Changing a nanobody against Protein yippee-like

The target is the eukaryotic Protein yippee-like, or possibly one domain of it: MEDLVGPRLYSCFNCRNHVSLHDDIISKAFQGRNGRAFLFSHAMNISVGPKEDRHLITGLHTVADIYCGDCREVLGWKYVRAYEASQKYKEGKFIFEKAKIVKENW

The starting binder is a nanobody: QVQLVESGGGLVQAGGSLRLSCAASGSTSSIYAMGWYRQAPGKERELVAAIYIGSGTAYYADSVKGRFTISRDNAKNTVYLQMNSLKPEDTAVYYCAAGTNELEYSYWGQGTQVTVSS

Structure prediction before any mutation:
């Protein structure tokens, strides 16, 4: 099935560059500044911006914005480090804001 | 526009308990999460506990895990912090906070003093 149809993709809303897979969603229960956001285990065709330490709603994290590799739109953020033990599951994972991605090959 | 009113602070002996309340009013349907921060004199403000309003999932700082419990009453737009086995190190001003997204708390209460005597 997958080889004939290909995986269900998310693409950059602006230029349709492929950035993530539906099957890599860890959680749909996040909220970004522009509405709902999805936590993904992997990202592709993106660049990671400067790291910043920020006090998020769940405590101190090191985060970085993530940009589309082609058009450089900001698509979400990466959790680089979580300082609270309960938040460690986020480390190395990517948030894409739903408004910044579109479904492709569904 | 969200307003937050804390209550329940005070003076307590070490080993004792207190329950803090934070009532939210105004545009409360926009609230994504609420939490408690504390600040001791000369120290940075630090997270104590947070709760997602939709799922009810709670998160705790390591220093309070097992002693403090955050809970919610969505019908009253109120969150609670049950603080048990209090230590002098828990002495601080406790602030309620609310946010509309994962990245930041946009609304803060005025704070309530908690003092734990040895």

Every structure and binding effect described here is computed rather than measured. Residues are numbered sequentially along each chain, without an antibody numbering scheme.

The starting nanobody sits across two target segments, A29 to R33 and R54 to G59. In its CDR3 loop, N101 lies against target Q31, G32 and R33, E102 and E104 form salt bridges with target K90 and R54, and L103 rests on target R33 and W77. Binder Y32, Y52 and Y105 gather around target I57. From the framework, Y37 hydrogen-bonds to the backbone of target L56, and L47 covers target T58 and G59. Each step changes the template, meaning the best design so far.

Step 1. For E102->D with E104->Q, the model predicts greatly improved binding. The shorter D102 gives up the salt bridge to target K90 and the contacts with I57 and W77. It keeps its packing on target F30 and its backbone pairing with Q31, and its side chain now also bonds to the Q31 backbone. Neutral Q104 loses the bridge to target R54 and only grazes that segment. The two bridges thus appear dispensable, though neither change can be credited alone. Both enter the template.

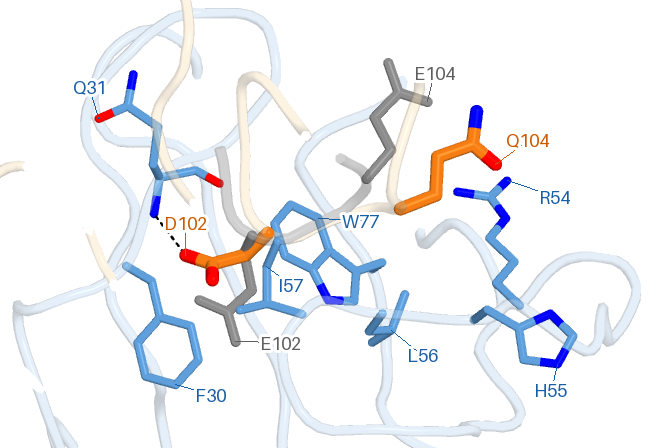
E102->D and E104->Q beside target F30, Q31, R54 and I57, with old side chains gray, new ones orange and target residues blue. Here and below, any dashes link polar atoms that lie close in one sampled model; the description keeps to bonds found in a majority of the models.

Step 2. The mutant Y52->R, D102->E, Y105->F is predicted to be strongly affinity-reducing. In CDR2, R52 leaves target I57 for F30 and brings a positive charge near K90, which may repel it. E102 regains the K90 bridge but loses the side-chain bond to the backbone of target Q31. Lacking a hydroxyl, F105 loses the bond to the backbone of target I57, along with its contact with L56. The template stands.

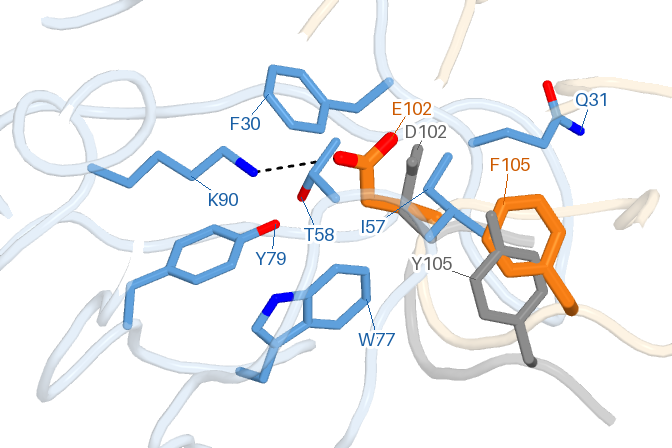
D102->E and Y105->F with target F30, Q31, I57 and K90.

Step 3. Swap in A50->L, Y59->H and N101->K, and the nanobody is expected to end up a much weaker binder. No reliable pose emerges, so only the old contacts offer clues. In CDR2, A50 touches target I57 and Y59 touches T58, while N101 lies on target Q31 and G32. Leucine may crowd I57, and lysine may be unwelcome near target R33. None of the changes is kept.

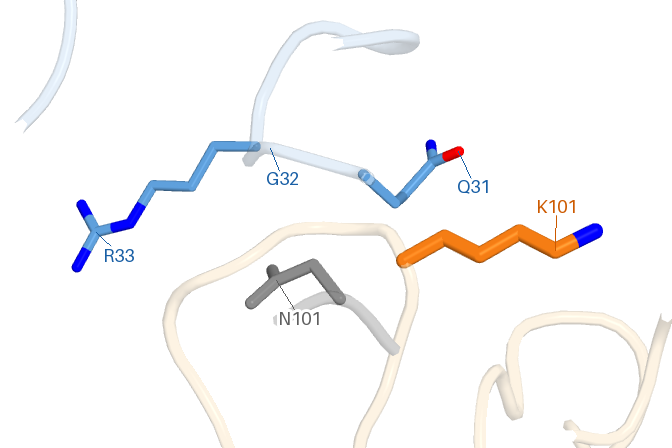
N101->K laid onto the template's pose, with target Q31, G32 and R33.

Step 4. The computed effect of A50->I with Y52->S is highly unfavorable. Both original residues rest against target I57, and the model cannot place the variant with confidence. Isoleucine adds branched bulk where a methyl group fits, while serine removes an aromatic surface. Either could spoil the fit around I57, and the template is retained.

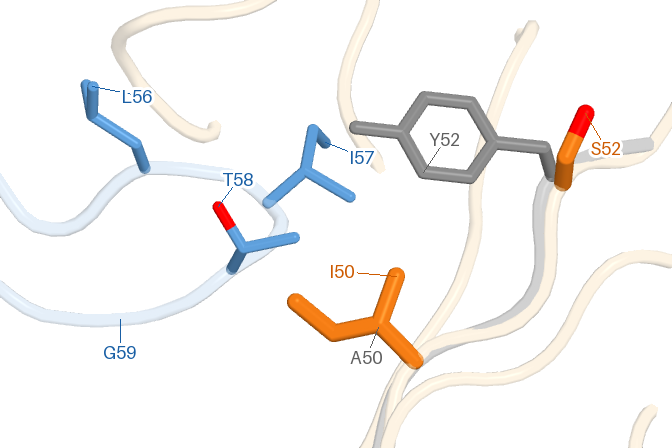
A50->I and Y52->S laid onto the template's pose, with target L56, I57, T58 and G59.

Step 5. Under Y59->E, Q104->V and Y105->H, predicted affinity moves sharply downward. There is no dependable complex to inspect. Glutamate replaces the ring lying on target T58 with a charge, and histidine probably cannot reproduce the reach of Y105 to target L56 and the I57 backbone. Q104 has little contact to lose. The changes are dropped.

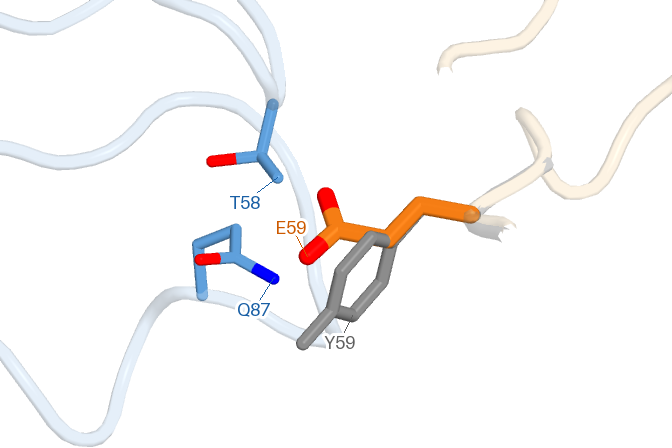
Y59->E laid onto the template's pose, with target T58 and Q87.

Step 6. N101->D with L103->F is a large predicted loss for binding. D101 lies on target Q31 and G32 just as asparagine does. F103 keeps the leucine's contacts with target R33 and W77 and adds R54. These contacts do not explain the loss, although an extra charge beside D102 or a rigid ring in place of leucine could carry a cost. The template stays.

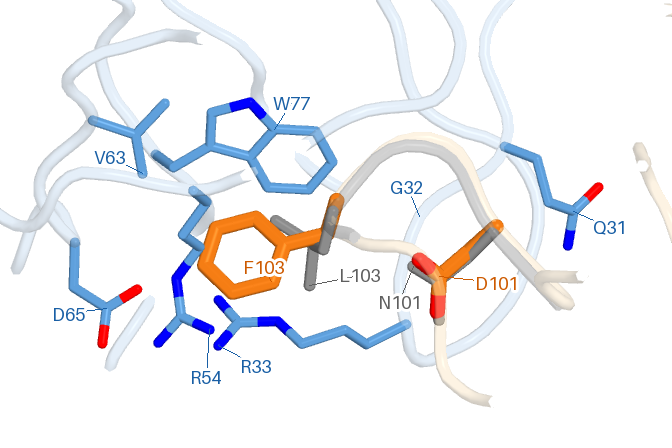
N101->D and L103->F with target Q31, G32, R33, R54 and W77.

Step 7. For A50->F, Y59->F and D102->R, the model predicts severely impaired binding. It finds no convincing pose. F50 puts a ring in the alanine's place beside target I57, and F59 removes a hydroxyl from the residue on target T58. R102 replaces the short acid at target F30 and Q31 with a long base. Crowding at 50 or 102 is plausible, and the variant is set aside.

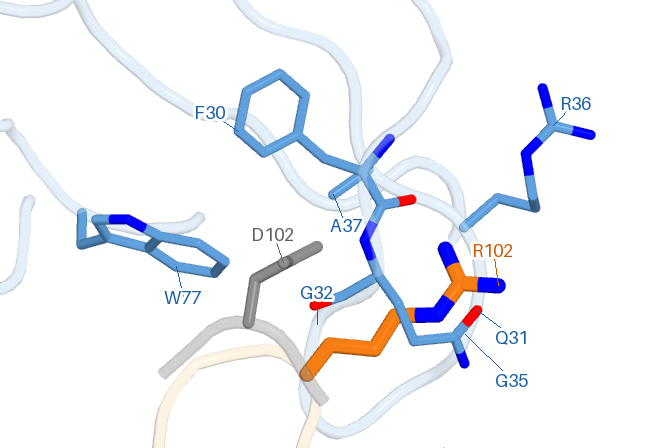
D102->R laid onto the template's pose, with target F30, Q31, G32 and W77.

Step 8. The mutant Q104->M, Y105->M is classed as affinity-enhancing in the predictions. Like glutamine, M104 only brushes target R54, H55 and L56. M105 keeps the packing on target I57, loses the contact with L56, and trades the tyrosine's hydrogen bond for a backbone-to-backbone bond with H55. A flexible, nonpolar side chain may let the loop settle against this target strand, though the two changes are not tested separately. Both are carried forward.

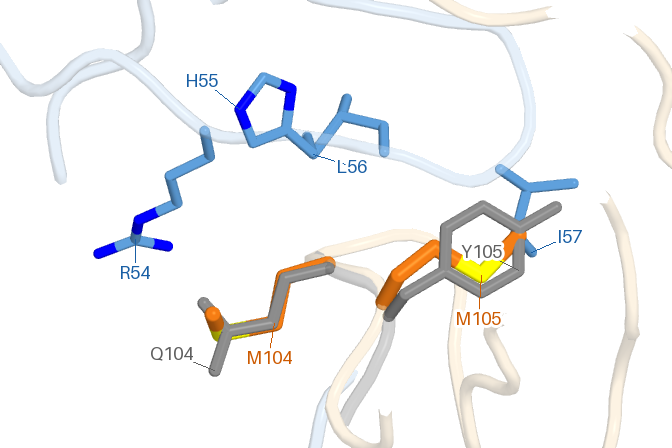
Q104->M and Y105->M with target R54, H55, L56 and I57.

Step 9. Swap in N101->Y and D102->E, and the modelled binder ends up far weaker. Y101 shifts from target Q31 toward R33, to which it hydrogen-bonds. E102 reaches target W77 and K90 but again lacks the side-chain bond to the Q31 backbone. Binder L103 moves off target R33 toward L56 and V63. The new contacts apparently fail to make up for a looser hold on Q31, so the template is unchanged.

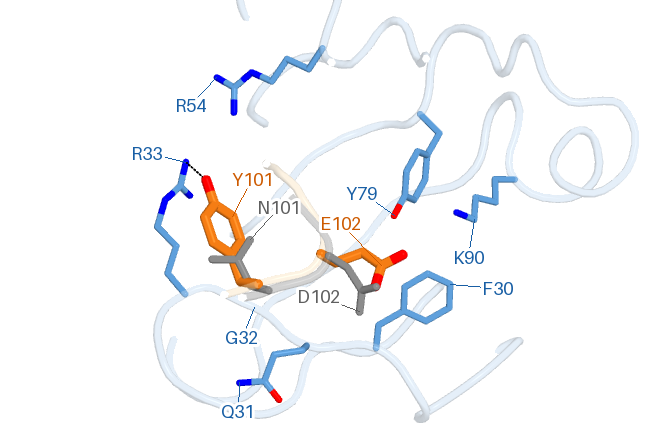
N101->Y and D102->E with target Q31, G32, R33 and K90.

Step 10. The predicted effect of N101->I with L103->N is strongly unfavorable. The variant has no trustworthy pose. It puts a nonpolar branch where an amide meets target Q31 and G32, and an amide where leucine rests on target R33, R54 and W77. This reversal of polarity probably suits the surface poorly, and it is not adopted.

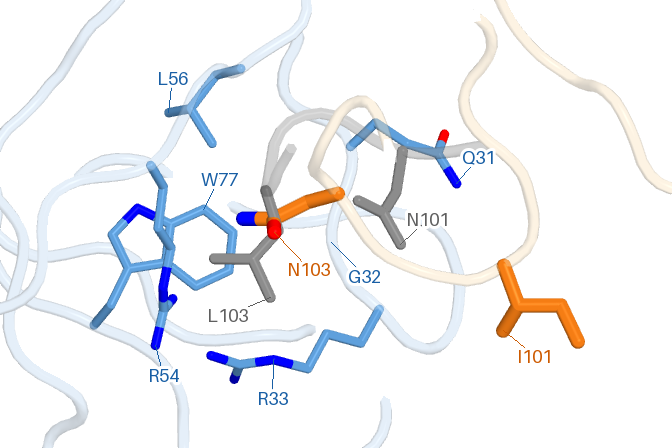
N101->I and L103->N with target Q31, G32, R33, R54 and W77.

Step 11. Under Y59->F and D102->S, computed affinity moves downward. F59 still lies on target T58 and adds Q87. S102 preserves the packing on target F30 and both kinds of bond to Q31, and also touches W77. The contacts leave the decline unexplained, though the lost charge or the lost tyrosine hydroxyl may matter. The template remains.

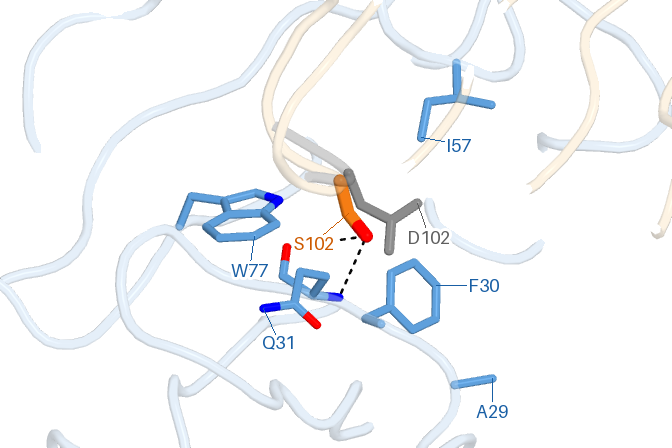
D102->S with target F30, Q31 and W77.

Step 12. D102->P with L103->F is a major loss for predicted binding. The model settles on no clear pose. Proline has neither a backbone NH nor a polar side chain, so it is poorly equipped to reproduce the aspartate's bonds to target Q31. Phenylalanine again adds bulk by target R33 and W77. Neither change is kept.

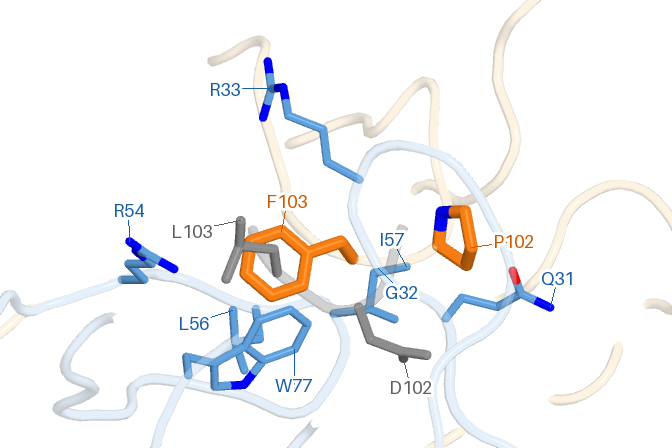
D102->P and L103->F with target Q31, R33, R54 and W77.

Step 13. For Y52->T, L103->R and M105->I, the model predicts impaired binding. T52 makes no lasting contact, whereas the tyrosine touches target I57. R103 packs on target V63 and W77 and forms salt bridges with E52 and D65, but it also sits near the positive R33 and R54. I105 keeps the backbone bond to target H55 and packs along H55 to I57. The lost ring and charge repulsion may outweigh the additions, and the template holds.

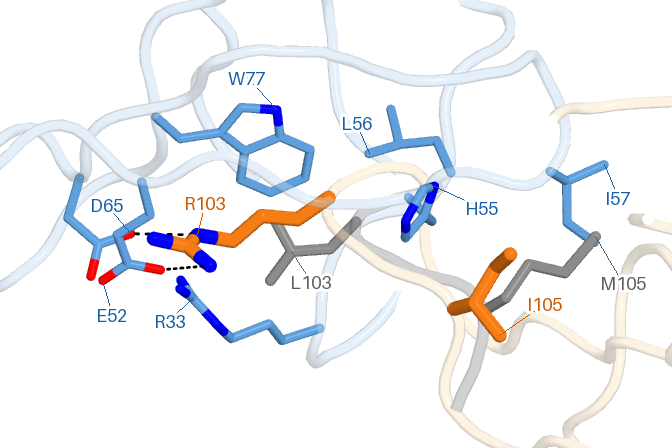
L103->R and M105->I with target R33, E52, H55, I57, D65 and W77.

Step 14. The mutant T100->V, D102->G is predicted to reduce affinity greatly. Its position on the target is uncertain. T100 only skims target Q31, and valine is similar in size. Glycine removes the side chain that meets target F30 and Q31 and may loosen the loop, making it the likelier cause. The changes are discarded.

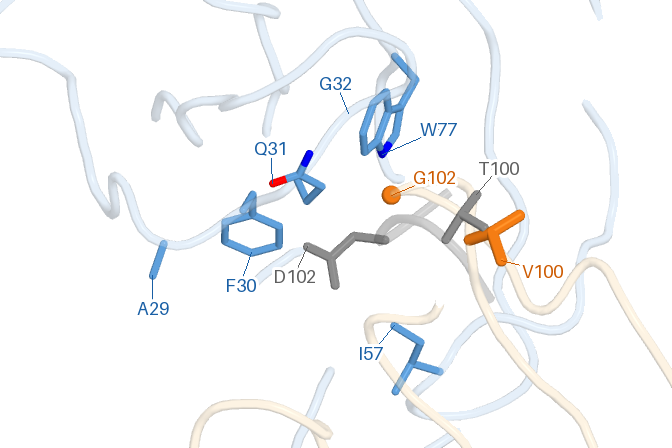
T100->V and D102->G laid onto the template's pose, with target F30, Q31 and G32.

Step 15. Swap in T100->I, M104->Q and S106->P, and the nanobody is expected to end up a stronger binder. I100 and Q104 stay at the fringe of the interface, but P106 packs on target L56, where serine has no stable contact. Binder L103 gains a backbone bond to target R54 and binder Y52 meets target T58, while M105 loses its bond to target H55. Proline may both cover L56 and stiffen the loop, although its share of the gain is not isolated. All three changes join the template.

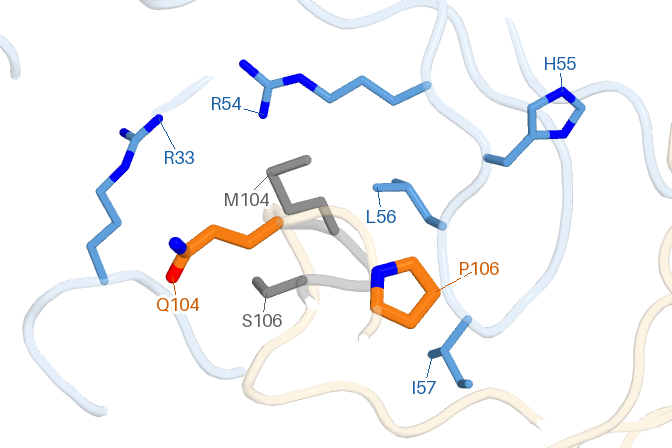
M104->Q and S106->P with target R33, R54, H55 and L56.

Step 16. The modelled effect of Y52->N with M105->Y is very unfavorable. No credible pose is found. Asparagine removes the ring now resting on target T58, and tyrosine replaces a methionine now lying against target R54. Tyrosine at 105 is tolerated in earlier templates but may fit the altered loop less well. The template is kept.

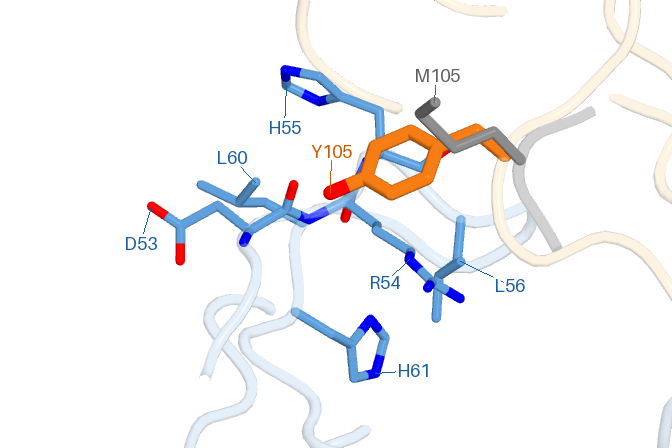
M105->Y laid onto the template's pose, with target R54, H55 and L56.

Step 17. Under G35->R and L103->I, expected affinity falls steeply. The model gives no firm placement. Binder G35, in CDR1, lies just at the edge of target I57, where arginine may find no room. Isoleucine branches closer to the backbone than leucine and could disturb the packing on target R33, V63 and W77. Neither is carried forward.

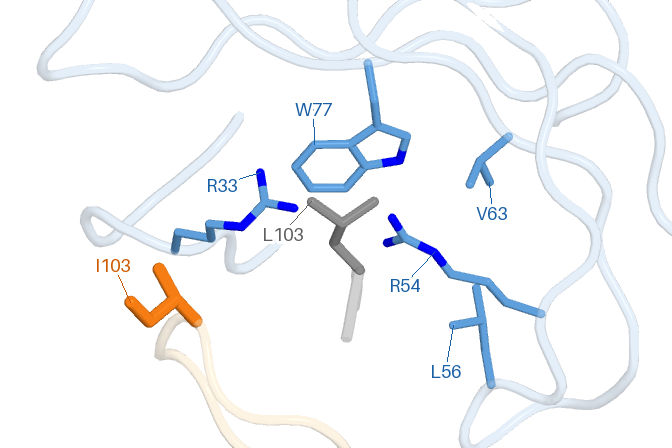
L103->I laid onto the template's pose, with target R33, R54, V63 and W77.

Step 18. D102->E with M105->Y is a large computed loss for binding. E102 bridges to target K90, bonds to Y79 and touches W77, but once more gives up the side-chain bond to the Q31 backbone. Y105 packs on target L56 and I57 instead of R54. Binder Y37 loses its contacts with target H55 and G59, suggesting that the longer or bulkier loop residues shift the framework's seating. The template stands.

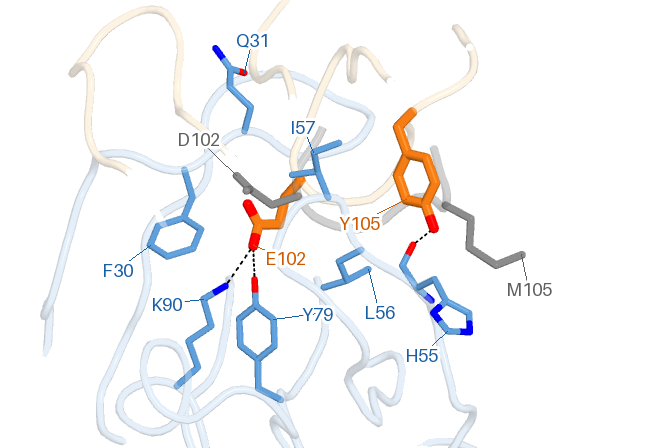
D102->E and M105->Y with target Q31, L56, I57, Y79 and K90.

The best design is the one from step 15: QVQLVESGGGLVQAGGSLRLSCAASGSTSSIYAMGWYRQAPGKERELVAAIYIGSGTAYYADSVKGRFTISRDNAKNTVYLQMNSLKPEDTAVYYCAAGINDLQMPYWGQGTQVTVSS

It differs from the start by T100->I, E102->D, E104->Q, Y105->M and S106->P. It is predicted to bind far better, with a confidently modelled interface.

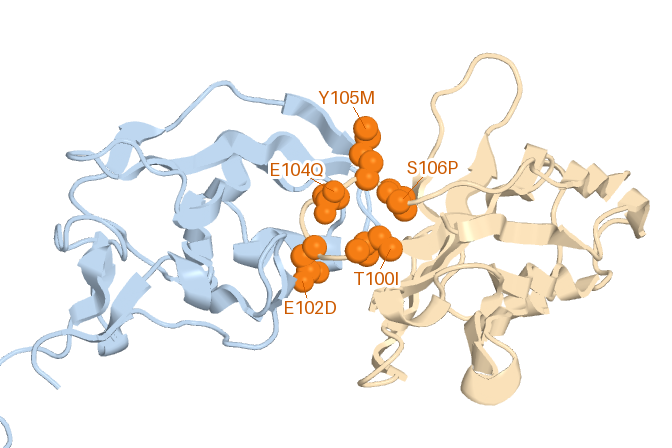
The whole final complex, with the target pale blue, the binder pale orange and side chains that differ from the start as orange spheres.

Because the changes come in groups, preferences at single positions remain inferences. The predictions favor a CDR3 with asparagine at 101 against target Q31 and G32, a short aspartate at 102 packing on target F30 and bonding to the Q31 backbone, and leucine at 103 against target R33, V63 and W77. They favor a neutral residue at the lightly engaged position 104, flexible methionine at 105 by target R54, and proline at 106 on target L56. Outside CDR3, they favor small A50 against target I57 and tyrosines at 52 and 59 on target T58, with framework Y37 and L47 left in place around target G59.

The choices to avoid, on these predictions, are bulk at binder positions 35 and 50, loss of the ring at 52, and replacement of N101, D102 or L103. In particular, every return to glutamate at 102 restores the salt bridge to target K90 and accompanies much weaker predicted binding. This target appears to reward close fit and bonds to its backbone more than added salt bridges.